# Side-chain mutations in a minibinder against TctD

The binder covered a surface of the tricarboxylate transport transcriptional regulator TctD formed by two regions far apart in sequence. Both mixed exposed hydrophobic side chains with charged ones, mostly glutamates. The 92-residue minibinder laid its long first helix across both regions, and its third helix met the N-terminal one.

Target sequence: MRVLVVEDTADIAEAIVMRFEKIGHAVDWEANGRTAAELLQVQAYDLVILDLTLPGEDGLALLRNLRARRQKTPVLVITARSAVDERVSALDLGADDYLTKPFDFRELEARSRALLRRSAGLSDNMLRVGPLTIDRAGRVASIGDRPLNLTRRELTVLEILAARPDRIVPKEELVEQLFNFDQEPSPNAVEQFVARLRRKLADAPIEIRTLRGLGYQLAAT

Starting binder: MSEEQEVELERNRFKANRYAFQIIINAGKDLEKARKYFEELIKFARENPVRYSDLAIVLEILKGVFADGSLNELIEEFKKAVEEAKVREEAQ

This is the structural model for those sequences.
């Protein structure tokens, strides 16, 4: 899953980033709320973790802009304990949940997981292609009742392909979702993940097609 | 329109958005790097089939990013590239 952390306090942001990367999410950190609002227009995220204590009113402005554009991206707000009016304003503007400082990172993770399951809807959170099922929030893929033993990046590739089973997914989209903007992958990293996935799916009635010069497609056989 | 044509347009939407992403993250940090990516975006938009609607969204975002007048010359050049894409699309 792709997560945006909007937090100007580096220690807090780095702790959140590390925890969510350990779980298996691709995480972008942006300290500036205005920049974050602009990024949300060109990059799809599955969750936004938003600290309302950003300079000025940038936190509430970000939330207001996101909802004014009718974007349903789940937003978990972090707020100060004494900021009752900010919590009420955030909920009225369409925040999905909140967490007060100081917070337990296990609670942050649990609330984030709940938001991913609730707001994604059945088709967005639970992906199905033939006997393949993927719980996006739980980061688990199965063939029937048998869980697949996938690396984090293999699961991400499979998830992206399974979200659009009728479409060819360009290699560039896979690169975008596998690597955050600070990373540079090897030229054939995507091909390597697909090859490993093919071996792990060999006994199932699903296949990953390569369409030369175009990309990849997941199909039930 | 063929499936191959649709995939090319979708691929080019992702590439255009990637340029826009790089422009946005650099606009307040390294204006010359933002300029470089913006010049590449304009070149890309002129040299490749990109949907008018996809470029128009990017144009509106970047107008907001550079509302202070920085890189206004590139905003004007990009407006021309976006109009060129509209004309190409309508000719089909």
């Amino acid at each position: 899953m792709r997560v945006l952390v909007v937090e100007d306090t580096a220690d807090i942001a780095e702790a959140i980033v590390m925890r969510f990367e350990k779980i298996g999410h691709a995480v972008d950190w942006e300290a500036n709320g205005r920049t974050a609002a602009e990024l949300l227009q060109v990059q799809a995220y599955d969750l936004v973790i938003l600290d309302l204590t950003l300079p000025g009113e940038d936190g509430l402005a970000l939330l207001r802009n996101l909802r004014a554009r009718r974007q349903k991206t789940p937003v978990l707000v972090i707020t100060a304990r004494s900021a009752v009016d900010e919590r009420v304003s955030a909920l009225d503007l369409g925040a999905d949940d909140y967490l007060t400082k100081p917070f337990d990172f296990r609670e942050l993770e649990a609330r984030s997981r709940a938001l991913l399951r609730r707001s994604a809807g059945l088709s967005d959170n639970m992906l199905r292609v033939g006997p393949l099922t993927i719980d996006r929030a739980g980061r688990v893929a199965s063939i029937g009742d048998r869980p697949l033993n996938l690396t984090r990046r293999e699961l991400t590739v499979l998830e992206i392909l399974a979200a659009r089973p009728d479409r060819i997914v360009p290699k560039e989209e896979l690169v975008e979702q596998l690597f955050n903007f600070d990373q540079e992958p090897s030229p054939n990293a995507v091909e390597q993940f697909v090859a490993r996935l093919r071996r792990k799916l060999a006994d199932a009635p699903i296949e990953i097609r390569t369409l030369r010069g175009l990309g990849y497609q997941l199909a039930a056989t | 329109m063929s499936e191959e044509q649709e995939v090319e347009l979708e691929r080019n939407r992702f590439k255009a958005n990637r340029y826009a992403f790089q422009i946005i993250i650099n606009a307040g940090k390294d204006l010359e790097k933002a300029r470089k990516y913006f010049e590449e975006l304009i070149k890309f938009a002129r040299e490749n089939p990109v949907r008018y609607s996809d470029l128009a969204i990017v144009l509106e975002i970047l107008k907001g990013v550079f509302a202070d007048g920085s890189l206004n010359e590139l905003i004007e050049e990009f407006k021309k590239a976006v109009e060129e894409a509209k004309v190409r699309e309508e000719a089909q």

All structures and outcomes here were computed rather than measured, with each mutation judged by comparing predicted interfaces. Each variant was made from the best design so far, the current lead, and compared with it. Mutations always refer to the binder.

## Glu10Gln

Glu10Gln was predicted to leave the stability of the complex about unchanged. On helix 1, Glu10 had formed a salt bridge with the target's Arg167 while lying near the like charge of its Glu173. Glutamine only grazed target Arg167 and Pro170. Removing the charge may have cost an attraction and relieved a repulsion in similar measure. The starting design remained the current lead.

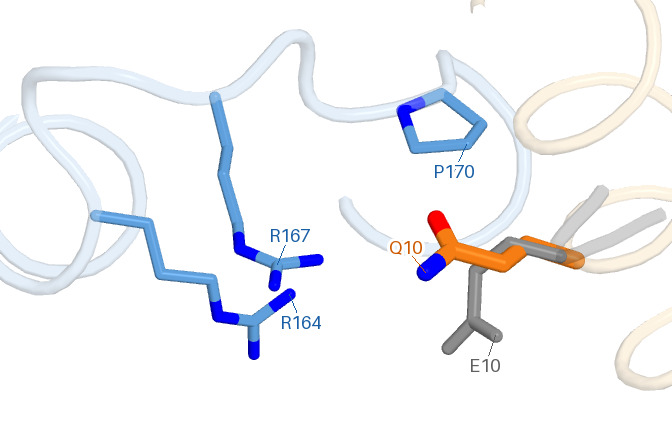
Glu10Gln, with the old side chain in gray, the new one in orange and target residues Arg164, Arg167 and Pro170 in blue. Each close-up shows one of several predicted models, with close polar atoms joined by dashes; the description keeps to bonds found in a majority of the models.

## Arg18Tyr

The Arg18Tyr variant was expected to be a weaker binder and was set aside. Arg18, midway along helix 1, had rested against the target's Glu176 and formed a salt bridge with it. The tyrosine could not be placed reliably, so the contacts left the cause open, although a large, rigid ring may have been hard to accommodate.

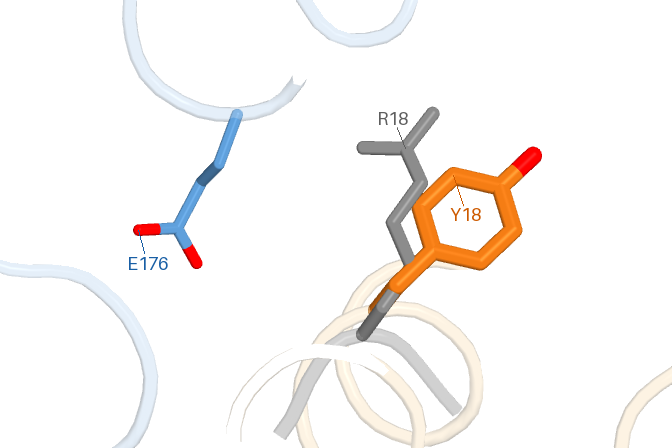
Arg18Tyr beside target Glu176.

## Arg18Lys

With Arg18Lys, predicted binding stayed about the same, and arginine was retained. Lysine preserved the positive charge but made no persistent contact with the target. Since the salt bridge to target Glu176 disappeared at no evident cost, its loss alone probably did not explain the tyrosine result.

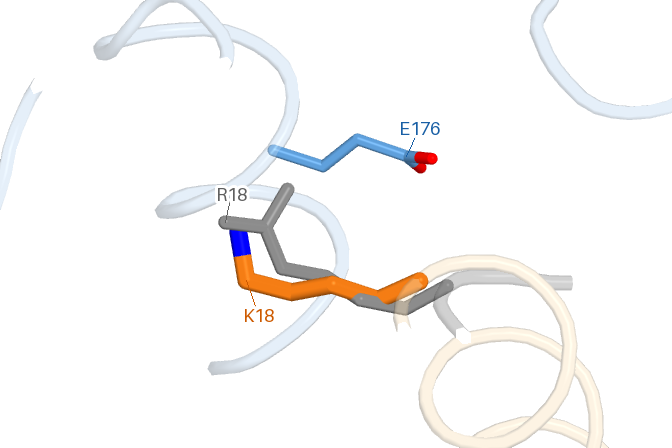
Arg18Lys beside target Glu176.

## Ile61Val

Ile61Val was predicted to stabilize the complex and was carried forward. On helix 3, isoleucine had touched the target's Gln41, whereas valine lay against both Gln41 and Val42. Binder Asn17 also gained a hydrogen bond to the backbone of target Val42. Valine keeps the branched shape of isoleucine with one carbon fewer, which may have let the binder settle closer to this target helix.

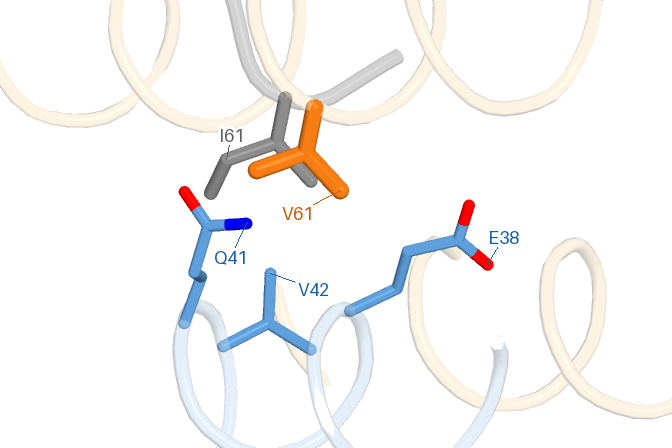
Ile61Val with target Glu38, Gln41 and Val42.

## Glu4Phe

Glu4Phe made no appreciable difference to modelled stability and was not kept. Near the start of helix 1, glutamate had already leaned on the target's Leu214, and phenylalanine did the same. The ring found no additional partner, which suggested that greater hydrophobicity alone offered little here.

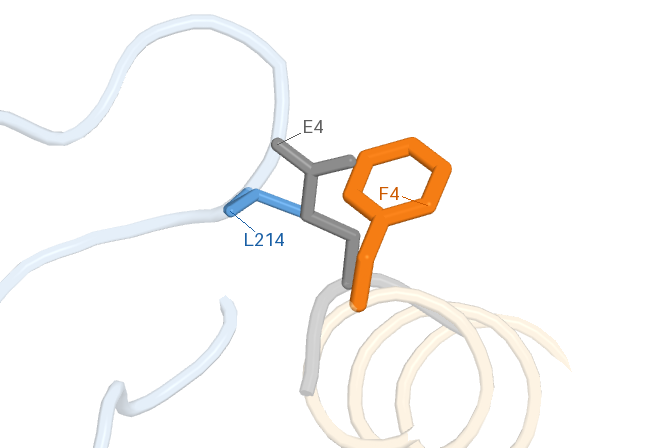
Glu4Phe next to target Leu214.

## Arg18His

The Arg18His variant was expected to bind about as well as the current lead, which stayed in place. In that lead, which now contained Val61, Arg18 lay against the target's Phe181. Histidine instead formed a hydrogen bond to target Glu176. One modest contact apparently replaced another, consistent with a position that accepted several polar side chains but not the larger ring of tyrosine.

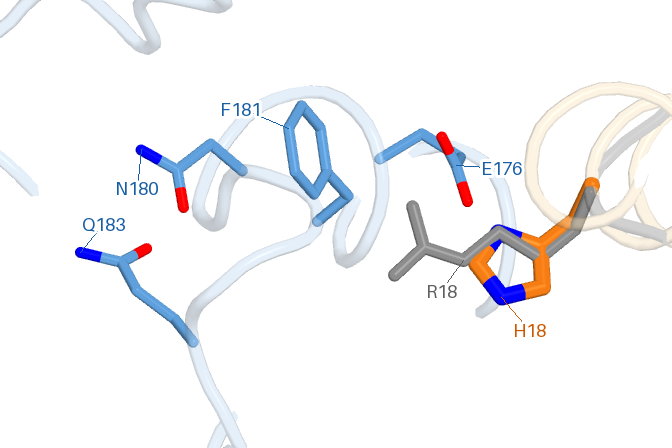
Arg18His among target Glu176, Asn180, Phe181 and Gln183.

## Glu10Ile

Glu10Ile was predicted to destabilize the complex, so glutamate stayed. Glu10 only brushed the target's Arg167 and Pro170 in the current lead, and the position of the isoleucine was uncertain, leaving no clear explanation in the contacts. Given that glutamine had been tolerated, this charged neighborhood may have suited a flexible polar side chain better than a branched hydrophobic one.

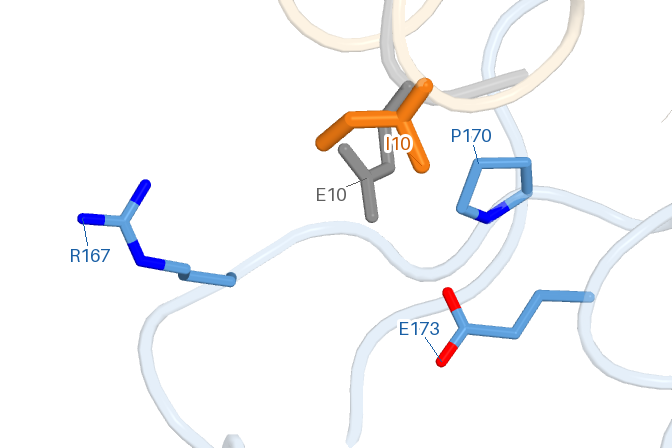
Glu10Ile with target Arg167, Pro170 and Glu173.

## Lys29Met

A weaker binder was expected from Lys29Met, and the mutation was dropped. Lys29, toward the end of helix 1, had made only glancing contact with the target's Glu30, and methionine had no lasting partner. Packing was also lost elsewhere, between binder Glu3 and target Ile168 and from binder Ile24 and Val61 to target Val42. The lysine's charge may have helped position the helix over the acidic surface even without a salt bridge.

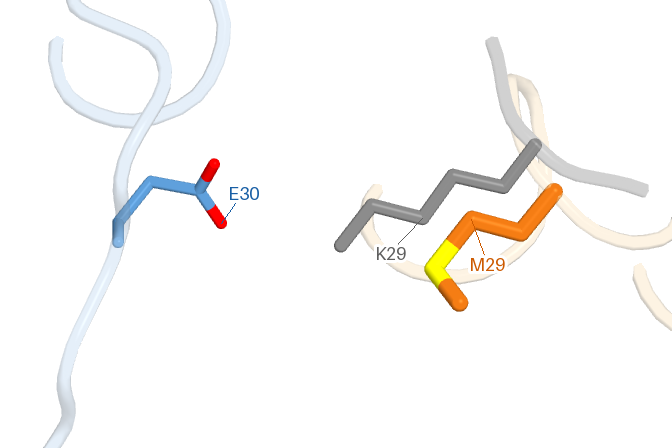
Lys29Met near target Glu30.

## Ile25Lys

Ile25Lys was predicted to stabilize the complex greatly, and this variant became the current lead. On helix 1, isoleucine had sat against the target's Leu39 and Phe181. Lysine kept the Leu39 contact while adding a salt bridge to target Glu30 and a hydrogen bond to the backbone of target Trp29. The site had looked hydrophobic, but polar partners lay within reach of a longer side chain, and engaging them probably accounted for the gain.

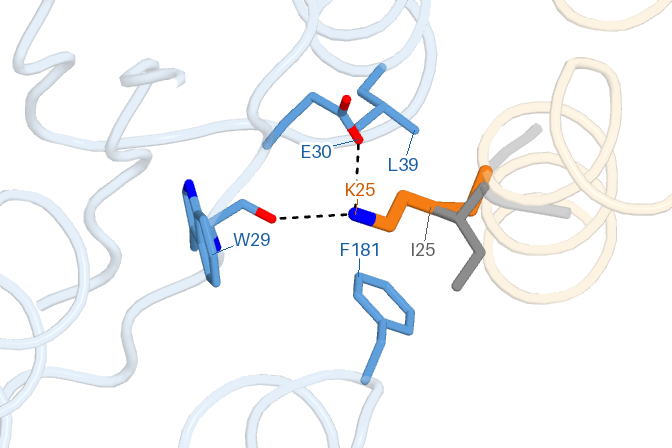
Ile25Lys with target Trp29, Glu30, Leu39 and Phe181.

## Arg11Glu

Arg11Glu left computed stability essentially where it was and was not adopted. On helix 1, Arg11 had lain across the target's Pro170 and Glu172 and donated a hydrogen bond to the backbone of its Gly213. Glutamate retained the packing, lost that bond and brought a negative charge close to Glu172, which also lost its salbridge to binder Lys15. These changes looked unfavorable, so the contacts did not readily explain the neutral result. Perhaps the retained packing mattered more than the arginine's charged tip.

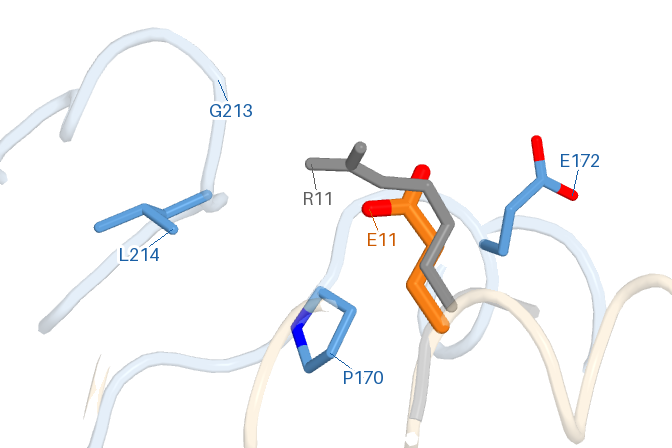
Arg11Glu with target Pro170, Glu172, Gly213 and Leu214.

## Gly28Arg

The Gly28Arg variant was expected to be a stronger binder and took over as the current lead. Glycine, late in helix 1, had made no consistent contact with the target. Arginine reached a target helix, forming a hydrogen bond to Thr35 and a salt bridge with Glu38. These additions apparently outweighed two losses: the hydrogen bond from binder Asn17 to target Val42, and the packing of binder Lys25 against target Leu39.

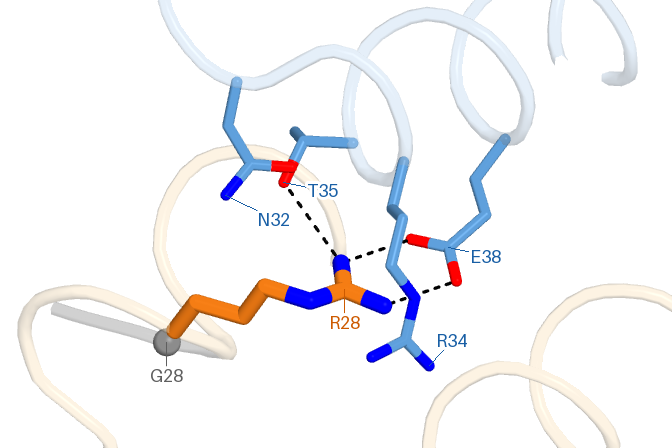
Gly28Arg with target Asn32, Arg34, Thr35 and Glu38.

## Arg11Asn

Arg11Asn was predicted to stabilize the complex and joined the current lead. Like arginine and glutamate, asparagine rested on the target's Pro170 and Glu172. In place of arginine's bond to target Gly213, however, it formed hydrogen bonds to the backbone of target Lys171, Glu172 and Leu214. A short amide can both donate and accept hydrogen bonds, which probably matched this exposed backbone better than either charged side chain did.

The start of helix 1 also engaged more fully. Binder Glu3 gained a hydrogen bond to the backbone of target Ile168, while binder Glu4 and Val7 gained packing against target Leu211 and Pro170, respectively.

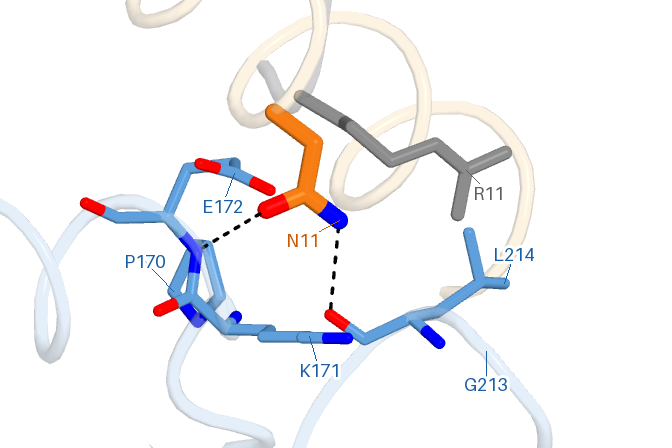
Arg11Asn with target Pro170, Lys171, Glu172, Gly213 and Leu214.

## Phe21Leu

Phe21Leu was expected to give a weaker binder, so phenylalanine was retained. From helix 1, its ring had spanned both target regions, touching Asp28, Leu39 and Gln43 in one and Phe181 in the other. Leucine reached only target Leu39, Val42 and Gln43. Binder Lys25 picked up contact with Phe181, but binder Arg18 lost it, and binder Glu4 and Glu8 parted from target Leu211 and Leu214. Leucine seemed too small to bridge the two regions.

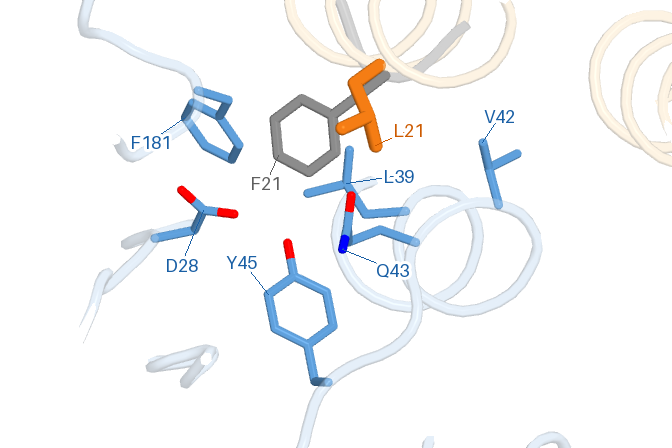
Phe21Leu among target Asp28, Leu39, Val42, Gln43, Tyr45 and Phe181.

## Tyr37Gln

Tyr37Gln was predicted to destabilize the complex severely and was discarded. Tyr37, on helix 2, had only skimmed the target's Glu184, and glutamine made no sustained contact, so the local change hardly explained so large an effect. Elsewhere, binder Gln22 lost its hydrogen bond to the backbone of target Phe181, binder Glu4 left target Leu211, and binder Arg28 exchanged its hydrogen bond to target Thr35 for simple packing. The tyrosine may have supported the binder's shape or its orientation on the target.

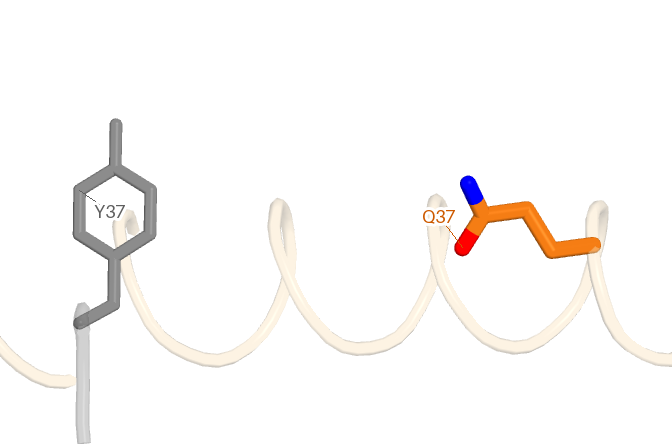
Tyr37Gln, with the old binder superimposed on the new pose and no target residue near enough to be drawn.

## Phe14Arg

The Phe14Arg variant was expected to be a much weaker binder and was not taken further. On helix 1, phenylalanine had lain against the target's Glu172, Glu173 and Glu176. Arginine kept these contacts and added salt bridges to Glu173 and Glu176. Binder Glu3 also gained a salt bridge with target Arg167, and binder Asn17 met target Val42.

Against those gains, binder Glu4 and Phe21 lost contact with target Leu211 and Asp28, respectively, and binder Arg28 lost its hydrogen bond to target Thr35. The helix may have shifted, and the new ion pairs may not have repaid the cost of stripping water from their charges.

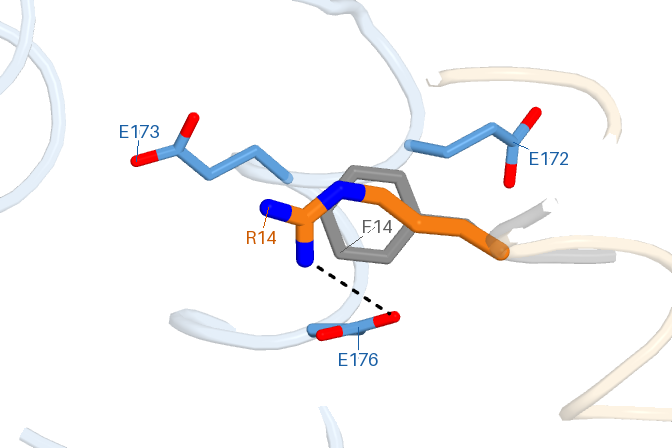
Phe14Arg against target Glu172, Glu173 and Glu176.

## Arg11Asn/Ile25Lys/Gly28Arg/Ile61Val

The best design overall carried Arg11Asn/Ile25Lys/Gly28Arg/Ile61Val. It was expected to be a far stronger binder than the starting design, and its interface was predicted with confidence.

Final binder: MSEEQEVELENNRFKANRYAFQIIKNARKDLEKARKYFEELIKFARENPVRYSDLAIVLEVLKGVFADGSLNELIEEFKKAVEEAKVREEAQ

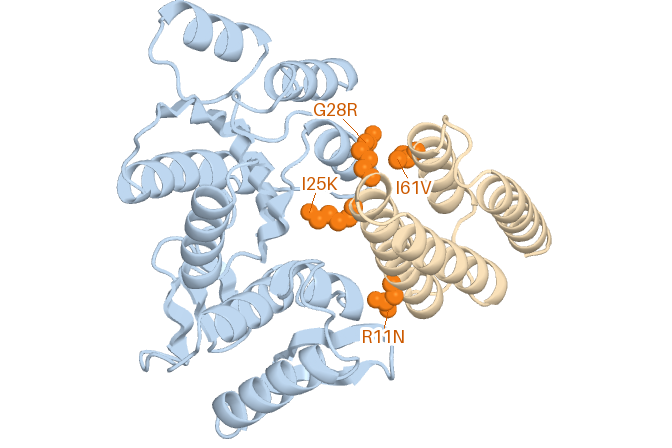
The whole final complex, with the target in pale blue, the binder in pale orange and the side chains that differ from the start as orange spheres.

## What the target asked of a binder

The predictions favored a long helix with phenylalanine at binder positions 14 and 21, the first lying across target glutamates and the second bridging the two target regions. At position 11 they favored a short amide able to bond to the target backbone. Long, positive side chains suited positions 25 and 28, facing target Glu30 and Glu38, with Lys25 giving the largest predicted gain. On helix 3, a compact valine at position 61 suited target Gln41 and Val42.

The predictions also favored keeping binder Lys29 and Tyr37 despite their scant direct contact. They argued against isoleucine at position 10 and tyrosine at 18, although both sites tolerated some polar replacements, and against shrinking Phe21 to leucine. The changes most to be avoided were glutamine at position 37 and arginine at 14, where even new salt bridges to an acidic patch did not make up for the aromatic ring.